Mutations in a minibinder against a DUF1203 domain protein

The target is a DUF1203 domain-containing protein from Actinomycetes.

Target sequence: MDVRAVPAEVLAGLRRADDAGRARAAETTEAGGHPLRCCLTRARPGDRIVLLSYAPLLRWAAETGCDPGPYLETGPVFVHAEPCAGHPGGWPAGFHGGHRVLRAYSADGRILGGRIGEPEELPLIAAELLADPANAVLHVRAVEYGCFLHEVRRA

Starting binder sequence: GIPDYDYIDGIDIFLYRDRKGKLYLLMYSNTPVDEEVLKKMDEYAEKYKKEIKKPVIVVRNDNKGKAQ

Modelled complex:
Amino acid sequence: MDVRAVPAEVLAGLRRADDAGRARAAETTEAGGHPLRCCLTRARPGDRIVLLSYAPLLRWAAETGCDPGPYLETGPVFVHAEPCAGHPGGWPAGFHGGHRVLRAYSADGRILGGRIGEPEELPLIAAELLADPANAVLHVRAVEYGCFLHEVRRA
Amino acid sequence: GIPDYDYIDGIDIFLYRDRKGKLYLLMYSNTPVDEEVLKKMDEYAEKYKKEIKKPVIVVRNDNKGKAQ
């Protein structure tokens, strides 16, 4: 499985103007704990972070040529304010603090359904979902507000 | 049957299960959540709960500005 953070080249653009067309101000977090989509780690106290509007289906559409339509699922993501080391691959240890949605999409970017699970179950659920070739990409999303966390693809 | 995903009046409605078979009905608004949207979410949740005929946990986005 290919567990992907938001790519560094995409983030460079978003830090200049996010997917809502805004340049967002960075801040220093005192408490830390924010799930950072640039590297799939949790912010530490003192980290410089920024909250950006991000539309993952726009990136999928750019990659595949599909038409995402008007439902782009733009939403907030925390990232480091400056470039970081990124995510080396695999399921991110300690990143998921509670149950998550694995939402499945077709190659055309249409929602097909998904599953919900505890952090330790996510790799198995993702493998089960990706065994169905109709599921072209998965999003891992928070449950309460549906915020995007990261993609999962077949390797 | 009940679809795993539905879109009604600007509201995404998902039916998910966990590995133990517990059901979750998740609803997210694509417009600002006000009293009218909350009433629609409650109405849709009641319709789905009647059709599901099993215990289901309802989760709805109240749009209180939390980023996860």

All structures and binding effects described here are computed estimates, and confirming them would take experiments.

(1) The first candidate combines Y5L, Y7M, D62I and K66V, and the calculation strongly disfavors it. In the starting binder, which serves as the template, Tyr5 rests on target Ile111, Asp62 and Lys66 meet target Tyr145 through a hydrogen bond and packing respectively, and Tyr7 makes no lasting contact. Isoleucine cannot supply that side-chain hydrogen bond, but the candidate has no reliable pose, so the cause is unresolved.

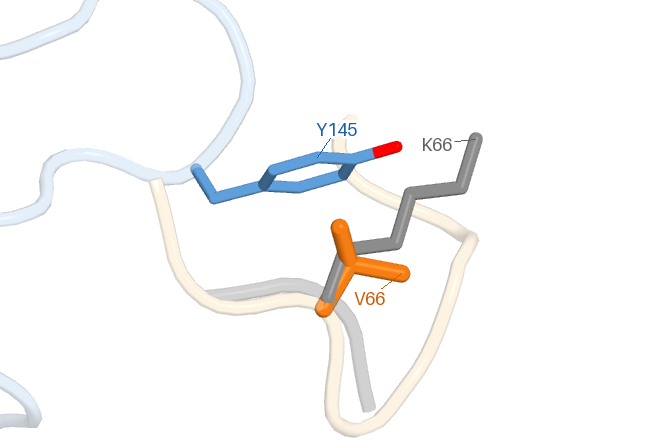
Binder mutation K66V beside target Tyr145, with the old side chain in gray, the new one in orange and target residues in blue. Throughout, dashed lines are the polar contacts of just the one model drawn; the text follows the consensus of the predictions, so the two can differ.

(2) F14H and A67L leave the calculated standing essentially unchanged, and the template is kept. In the binder's second strand, His14 retains the contact of Phe14 with target Arg103 but not with Ile111. In the terminal loop, Leu67 reaches only target Leu51, whereas alanine also met Pro76 and Phe78. Contacts shift elsewhere too, and the larger side chain brings no evident benefit.

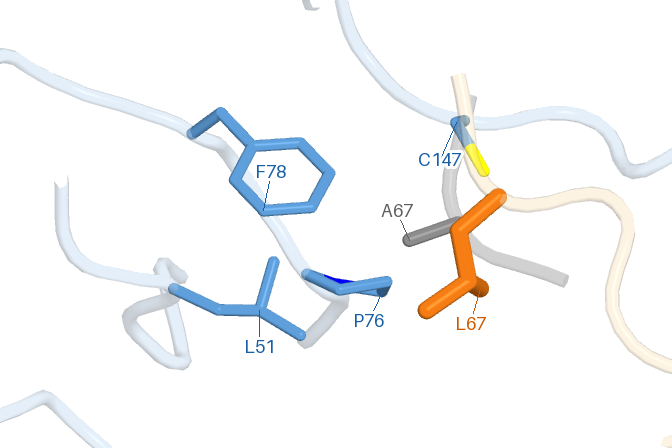
A67L near target Leu51, Pro76 and Phe78.

(3) With Y7I, Y16F, V59L and K66A, the candidate is heavily disfavored. In the template, Tyr16 lies across target Val101, Gly114, Arg115 and Ile116 and hydrogen-bonds to Arg103, while Val59 meets target Val143 and Glu144. Phenylalanine lacks the tyrosine hydroxyl and alanine shortens the side chain facing target Tyr145. Either could contribute, but no dependable complex emerges to test this.

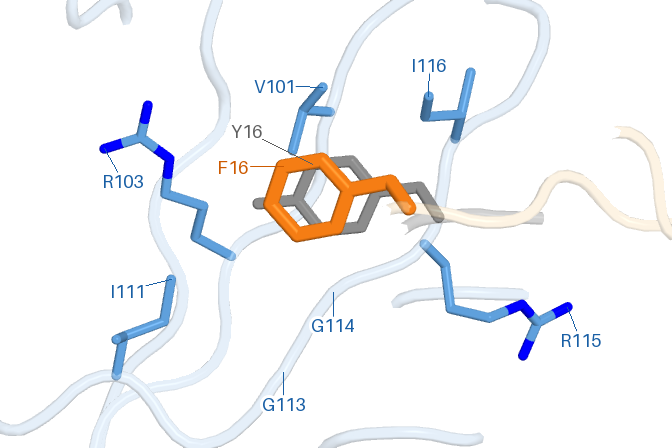
Y16F among target Val101, Arg103, Gly114, Arg115 and Ile116.

(4) Y7R, F14Y, R17Y and L26F are also disfavored by a wide margin. The template's Arg17 pairs through its backbone with target Ile116, and Phe14 and Leu26 lie against target Ile111 and Val143, respectively. Added bulk may crowd these nonpolar contacts, although the model cannot place the candidate with confidence.

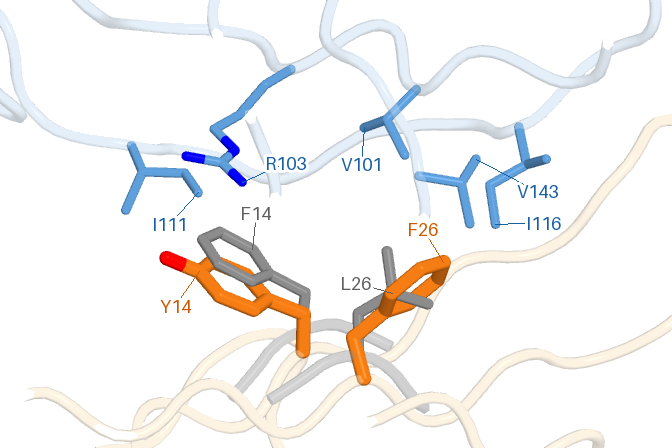
L26F and F14Y with target Arg103, Ile111, Ile116 and Val143.

(5) The calculation is about neutral toward P55D, V59I and A67P, so none is carried forward. Binder position 55 stays clear of the interface, and Ile59 only grazes target Val143 and Glu144. Pro67 preserves the contacts with target Leu51, Pro76 and Phe78, suggesting that a compact nonpolar residue suits this patch. As in candidate 2, binder Tyr16 loses its hydrogen bond to target Arg103 without an overall penalty.

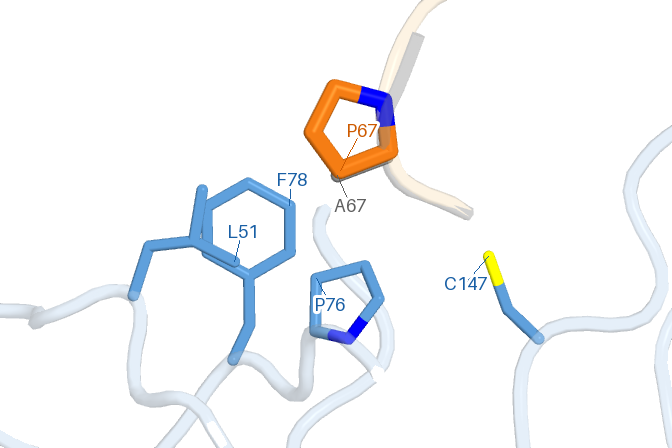
A67P beside target Leu51, Pro76 and Phe78.

(6) F14A, D18S and Y28V together are strongly disfavored. Tyr28, in the template's third strand, hydrogen-bonds to the backbone of target Val143 and lies against Tyr145 and Gly146; valine has neither its reach nor its hydroxyl. Phe14 also loses its ring, while Asp18 had only marginal contacts. Removing the aromatic side chains is a plausible cause, but the candidate's pose is too uncertain to show it.

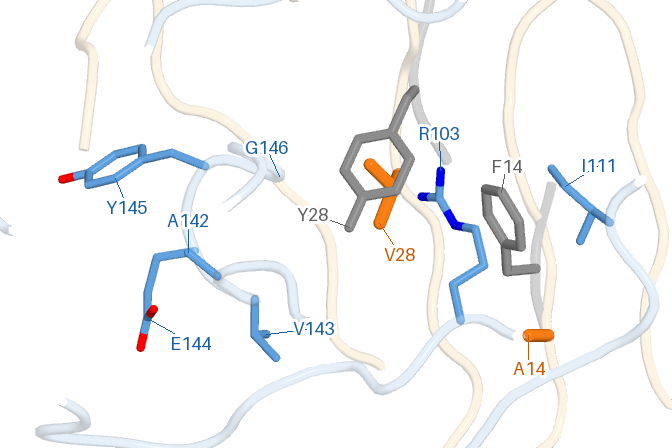
Y28V and F14A with target Arg103, Ile111, Val143, Tyr145 and Gly146.

(7) R17E, Y24W and N63K are favored by the calculation, and this candidate becomes the template. Glu17 keeps the backbone pairing with target Ile116 and adds a backbone hydrogen bond to Arg115; removing a positive charge near that arginine may also help. Trp24 brings a broader ring to target His99 and Ile116, which tyrosine already contacted. Lys63 brushes target Tyr145, where asparagine had no persistent partner. The gain belongs to the set as a whole.

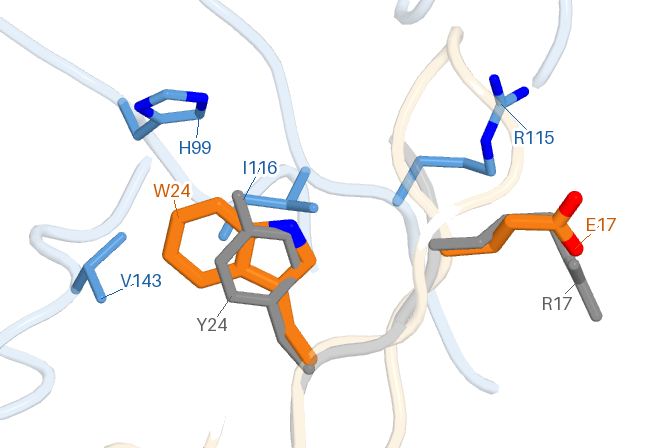
Y24W and R17E near target His99, Arg115 and Ile116.

(8) The calculation favors K64N with A67V, and both enter the template. Lys64 had no stable contact, whereas Asn64 hydrogen-bonds to the backbone of target Thr74, rests on Pro76 and pairs backbone to backbone with Tyr145. Val67 offers more nonpolar surface than alanine to the same target Leu51, Pro76 and Phe78. Binder Lys63 now forms a salt bridge with target Glu73, and binder Trp24 reaches target Val143. A better-seated terminal loop is a likely explanation.

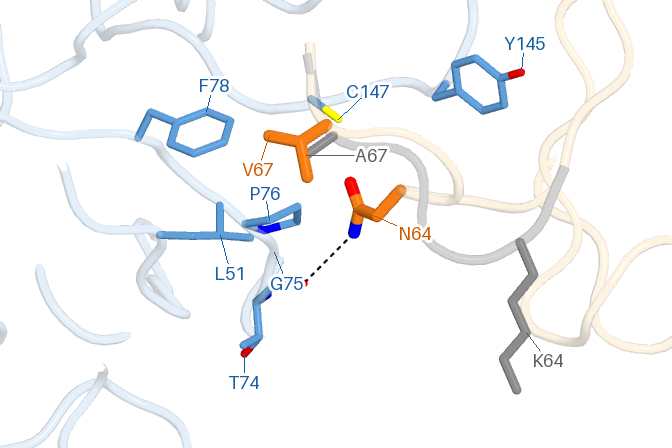
A67V and K64N with target Leu51, Thr74, Pro76, Phe78 and Tyr145.

(9) E17L, R19M and V67K are disfavored relative to this template. Leu17 maintains the backbone pairing, but Met19 gives up the salt bridge from Arg19 to target Glu128 and the contact with Leu124 in the same helix. Lys67 brings a charge to a nonpolar patch and no longer meets target Phe78. The bridge from binder Lys63 to target Glu73 also disappears, so several losses may contribute.

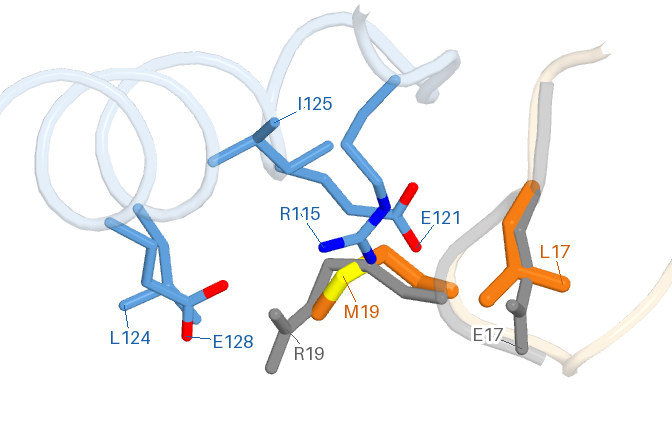
R19M and E17L with target Arg115, Leu124, Ile125 and Glu128.

(10) The pair D4M and E17N is sharply disfavored. In the template, Asp4 only skims target Leu112 and Gly113, and Glu17 binds target Ile116 through backbone atoms that asparagine also has. Those contacts do not explain the result, and no reliable pose is obtained.

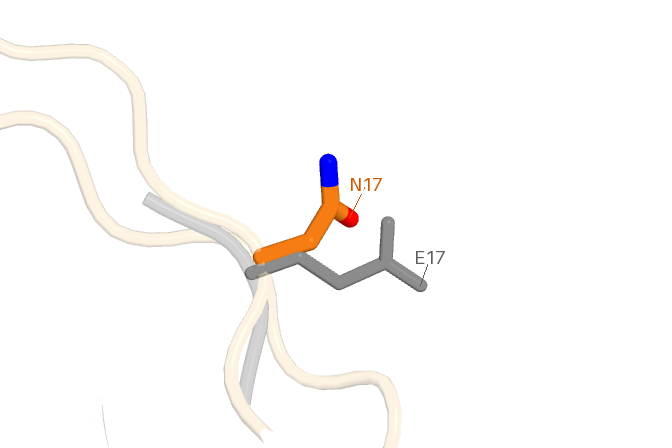
E17N with the variant laid onto the template's pose, where no target residue is near enough to be drawn.

(11) Y5V, K63N, K66A and Q68S yield a disfavored candidate. The template's terminal Gln68 lies against target Ala142, Glu144, Tyr145 and Cys147 and hydrogen-bonds to the backbone of Tyr145 and Gly146. The shorter serine retains only the backbone hydrogen bond to target Arg37. Val5 largely withdraws from target Ile111 and Asn63 forfeits the Glu73 salt bridge, although Ala66 still meets target Tyr145. Reduced reach probably accounts for much of the decline.

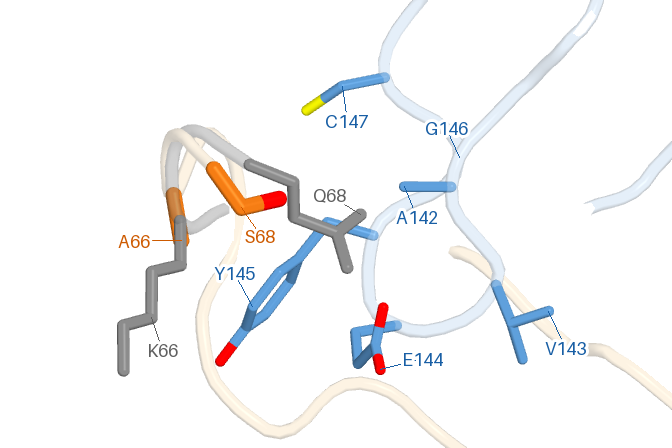
Q68S and K66A beside target Ala142, Glu144, Tyr145, Gly146 and Cys147.

(12) The calculation strongly disfavors F14D, E17H, N64Y and K66V. Asp14 gains a salt bridge with target Arg103 but abandons the ring packing against Arg103 and Ile111. Tyr64 makes none of the contacts of Asn64 with target Thr74, Pro76 and Tyr145, and binder Lys63 loses its salt bridge. His17 and Val66 keep their predecessors' partners, which points toward positions 14 and 64 without separating them.

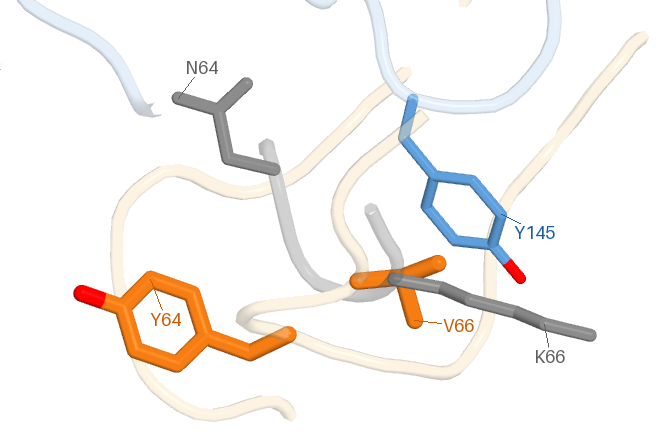
N64Y and K66V near target Tyr145, with the old binder laid onto the new pose.

(13) Y5L, W24L and L26M are disfavored by a large margin. In the template, Tyr5 covers target Ile111, Trp24 spans target His99, Ile116 and Val143, and Leu26 adjoins that valine. The replacements are nonpolar but lack the broad aromatic faces, which may matter here. The candidate's binding mode remains undetermined.

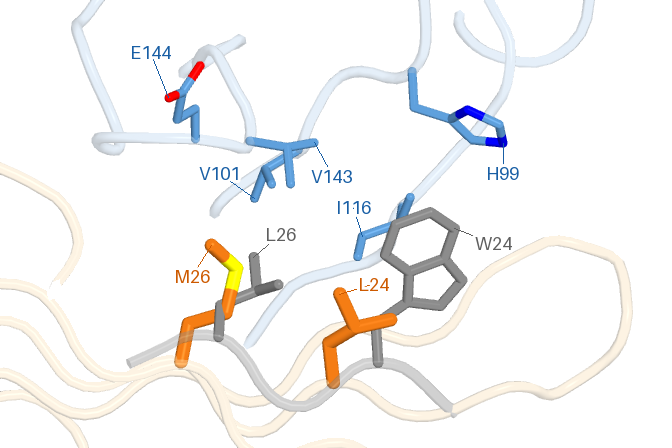
W24L and L26M with target His99, Ile116 and Val143.

(14) Combining V67N and Q68T gives a candidate that the calculation disfavors. The polar Asn67 leaves target Leu51, Pro76 and Phe78 for Tyr145. Thr68 picks up target Phe78 and keeps the backbone hydrogen bond to Arg37, but loses the glutamine's contacts along the target loop ending at Cys147. With candidates 9 and 11, this suggests that the binder's tail needs a nonpolar residue followed by a long polar one.

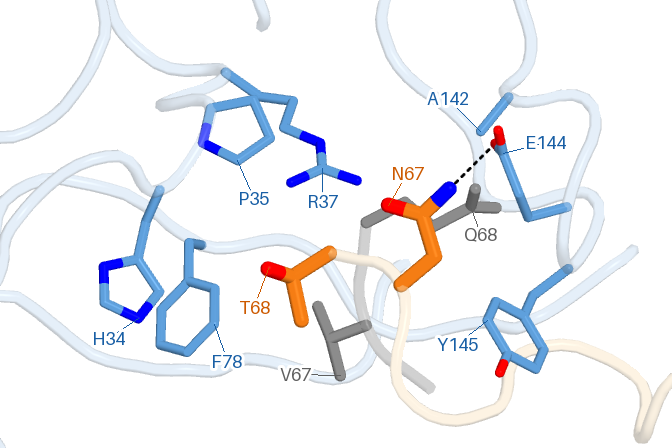
Q68T and V67N near target Arg37, Phe78, Glu144 and Tyr145.

(15) D4P, I8K, D18T and E51K come out favored and are carried into the template. Pro4 settles against target Gly113, which aspartate only skimmed, and its ring may stiffen the binder's opening loop. Thr18 makes lighter contact with target Ile116 than Asp18 did, and binder positions 8 and 51 remain off the interface. All the mutations make the binder more positive, but the contacts explain the gain only in part.

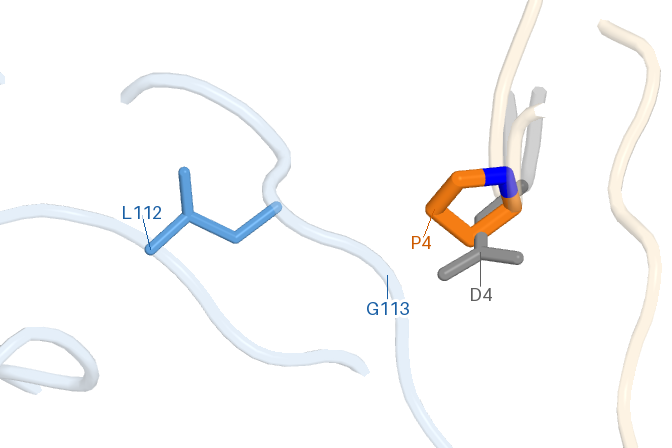
D4P beside target Leu112 and Gly113.

(16) Y16D, E17D, R19L and D62E are heavily disfavored. They remove the Tyr16 ring from the target's strands and the Arg19 charge that pairs with target Glu128, while the mutations at binder positions 17 and 62 conserve charge. The first changes look more disruptive, but there is no trustworthy pose in which to check.

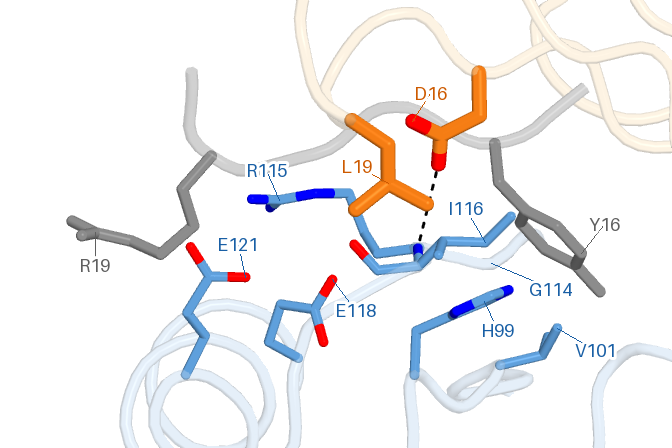
Y16D and R19L with target Val101, Arg115, Ile116 and Glu121.

(17) When Y16D is accompanied only by D62T, the candidate is disfavored, though less severely. Asp16 forms a salt bridge with target Arg103 and still meets Gly114 and Ile116, but loses Val101 and Arg115. Thr62, like Asp62, only grazes target Tyr145. Binder Glu17 gains backbone hydrogen bonds while binder Lys63 loses its salt bridge. As at position 14, pairing a charge with target Arg103 appears not to make up for a lost ring.

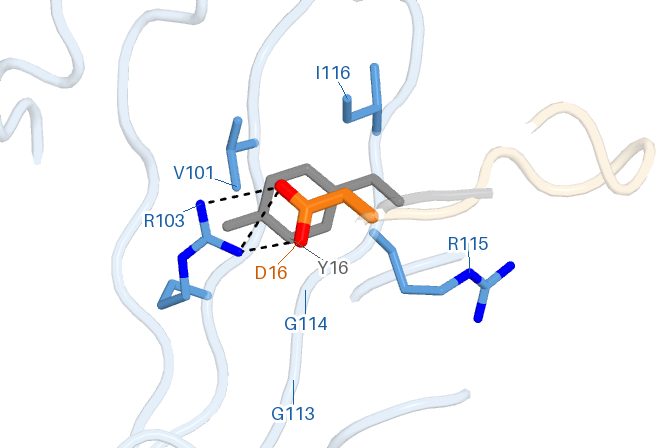
Y16D among target Val101, Arg103, Gly114, Arg115 and Ile116.

(18) The calculation strongly disfavors E17P, T18D, L23P and K63E. Proline has no backbone NH, so it could disturb both the pairing of binder position 17 with target Ile116 and the binder's own sheet at position 23, which has no regular target contact. Glu63 would put a like charge opposite target Glu73. These remain inferences, because the complex is not modelled with confidence.

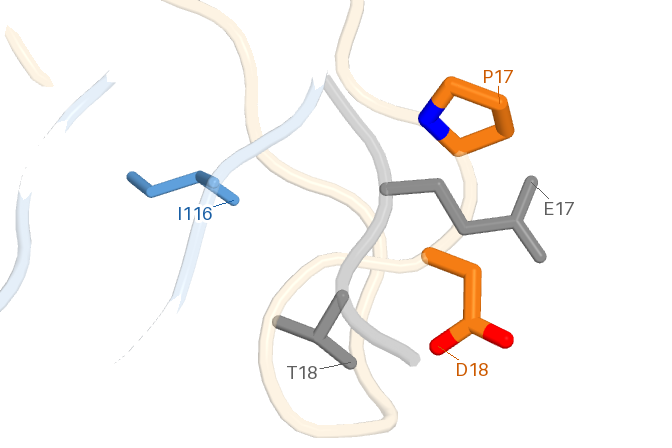
E17P and T18D near target Ile116, with the variant laid onto the template's pose.

(19) W24N with L26V is strongly disfavored. Asn24 keeps target Ile116 but loses His99 and Val143, and the shorter Val26 scarcely reaches Ile116 or Val143. Binder Val59, Lys63 and Asn64 also lose contacts. As candidate 13 suggested, the binder's third strand seems to need enough bulk to cover this largely nonpolar surface, although neither mutation is tested alone.

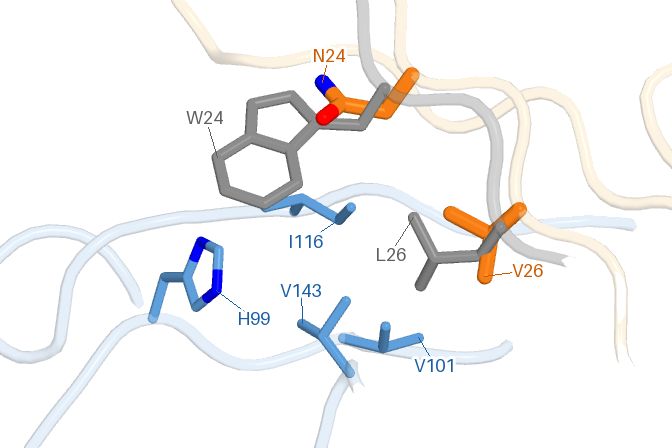
W24N and L26V with target His99, Ile116 and Val143.

The best design overall is candidate 15, which carries D4P, I8K, R17E, D18T, Y24W, E51K, N63K, K64N and A67V. The calculation strongly favors it over the starting binder and predicts its interface with confidence.

Final binder sequence: GIPPYDYKDGIDIFLYETRKGKLWLLMYSNTPVDEEVLKKMDEYAEKYKKKIKKPVIVVRNDKNGKVQ

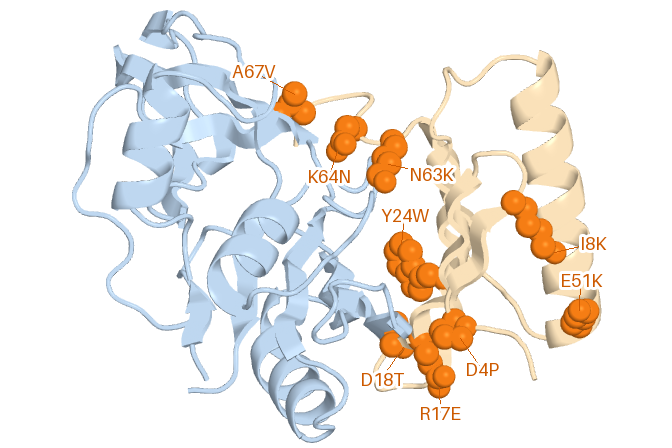
The final complex, with the target in pale blue, the binder in pale orange and side chains that differ from the start as orange spheres.

For this target, the predictions favor a binder sheet that pairs its backbone with target Ile116 and covers the neighboring surface with large side chains. Binder Tyr5 and Phe14 cover target Ile111, Tyr16 spans target Val101 and Gly114 to Ile116, and Trp24 and Leu26 converge on target Val143. Binder Tyr28 adds a hydrogen bond to that valine's backbone, with Val59 and Asn61 alongside target Glu144. The favored design has glutamate at pairing position 17 and proline at position 4, against target Gly113. Positive residues at binder positions 19 and 63 complement target Glu128 and Glu73.

In the binder's tail, the predictions favor asparagine at 64 beside target Pro76 and Tyr145, a compact nonpolar residue such as valine at 67 against target Leu51, Pro76 and Phe78, and glutamine at 68 to reach the backbone of target Tyr145 and Gly146. They weigh against replacing the aromatic residues with small or acidic ones, putting proline in the strands, placing a polar or charged residue at 67, and shortening residue 68. Every candidate changes several positions at once, so each single-position preference is an inference.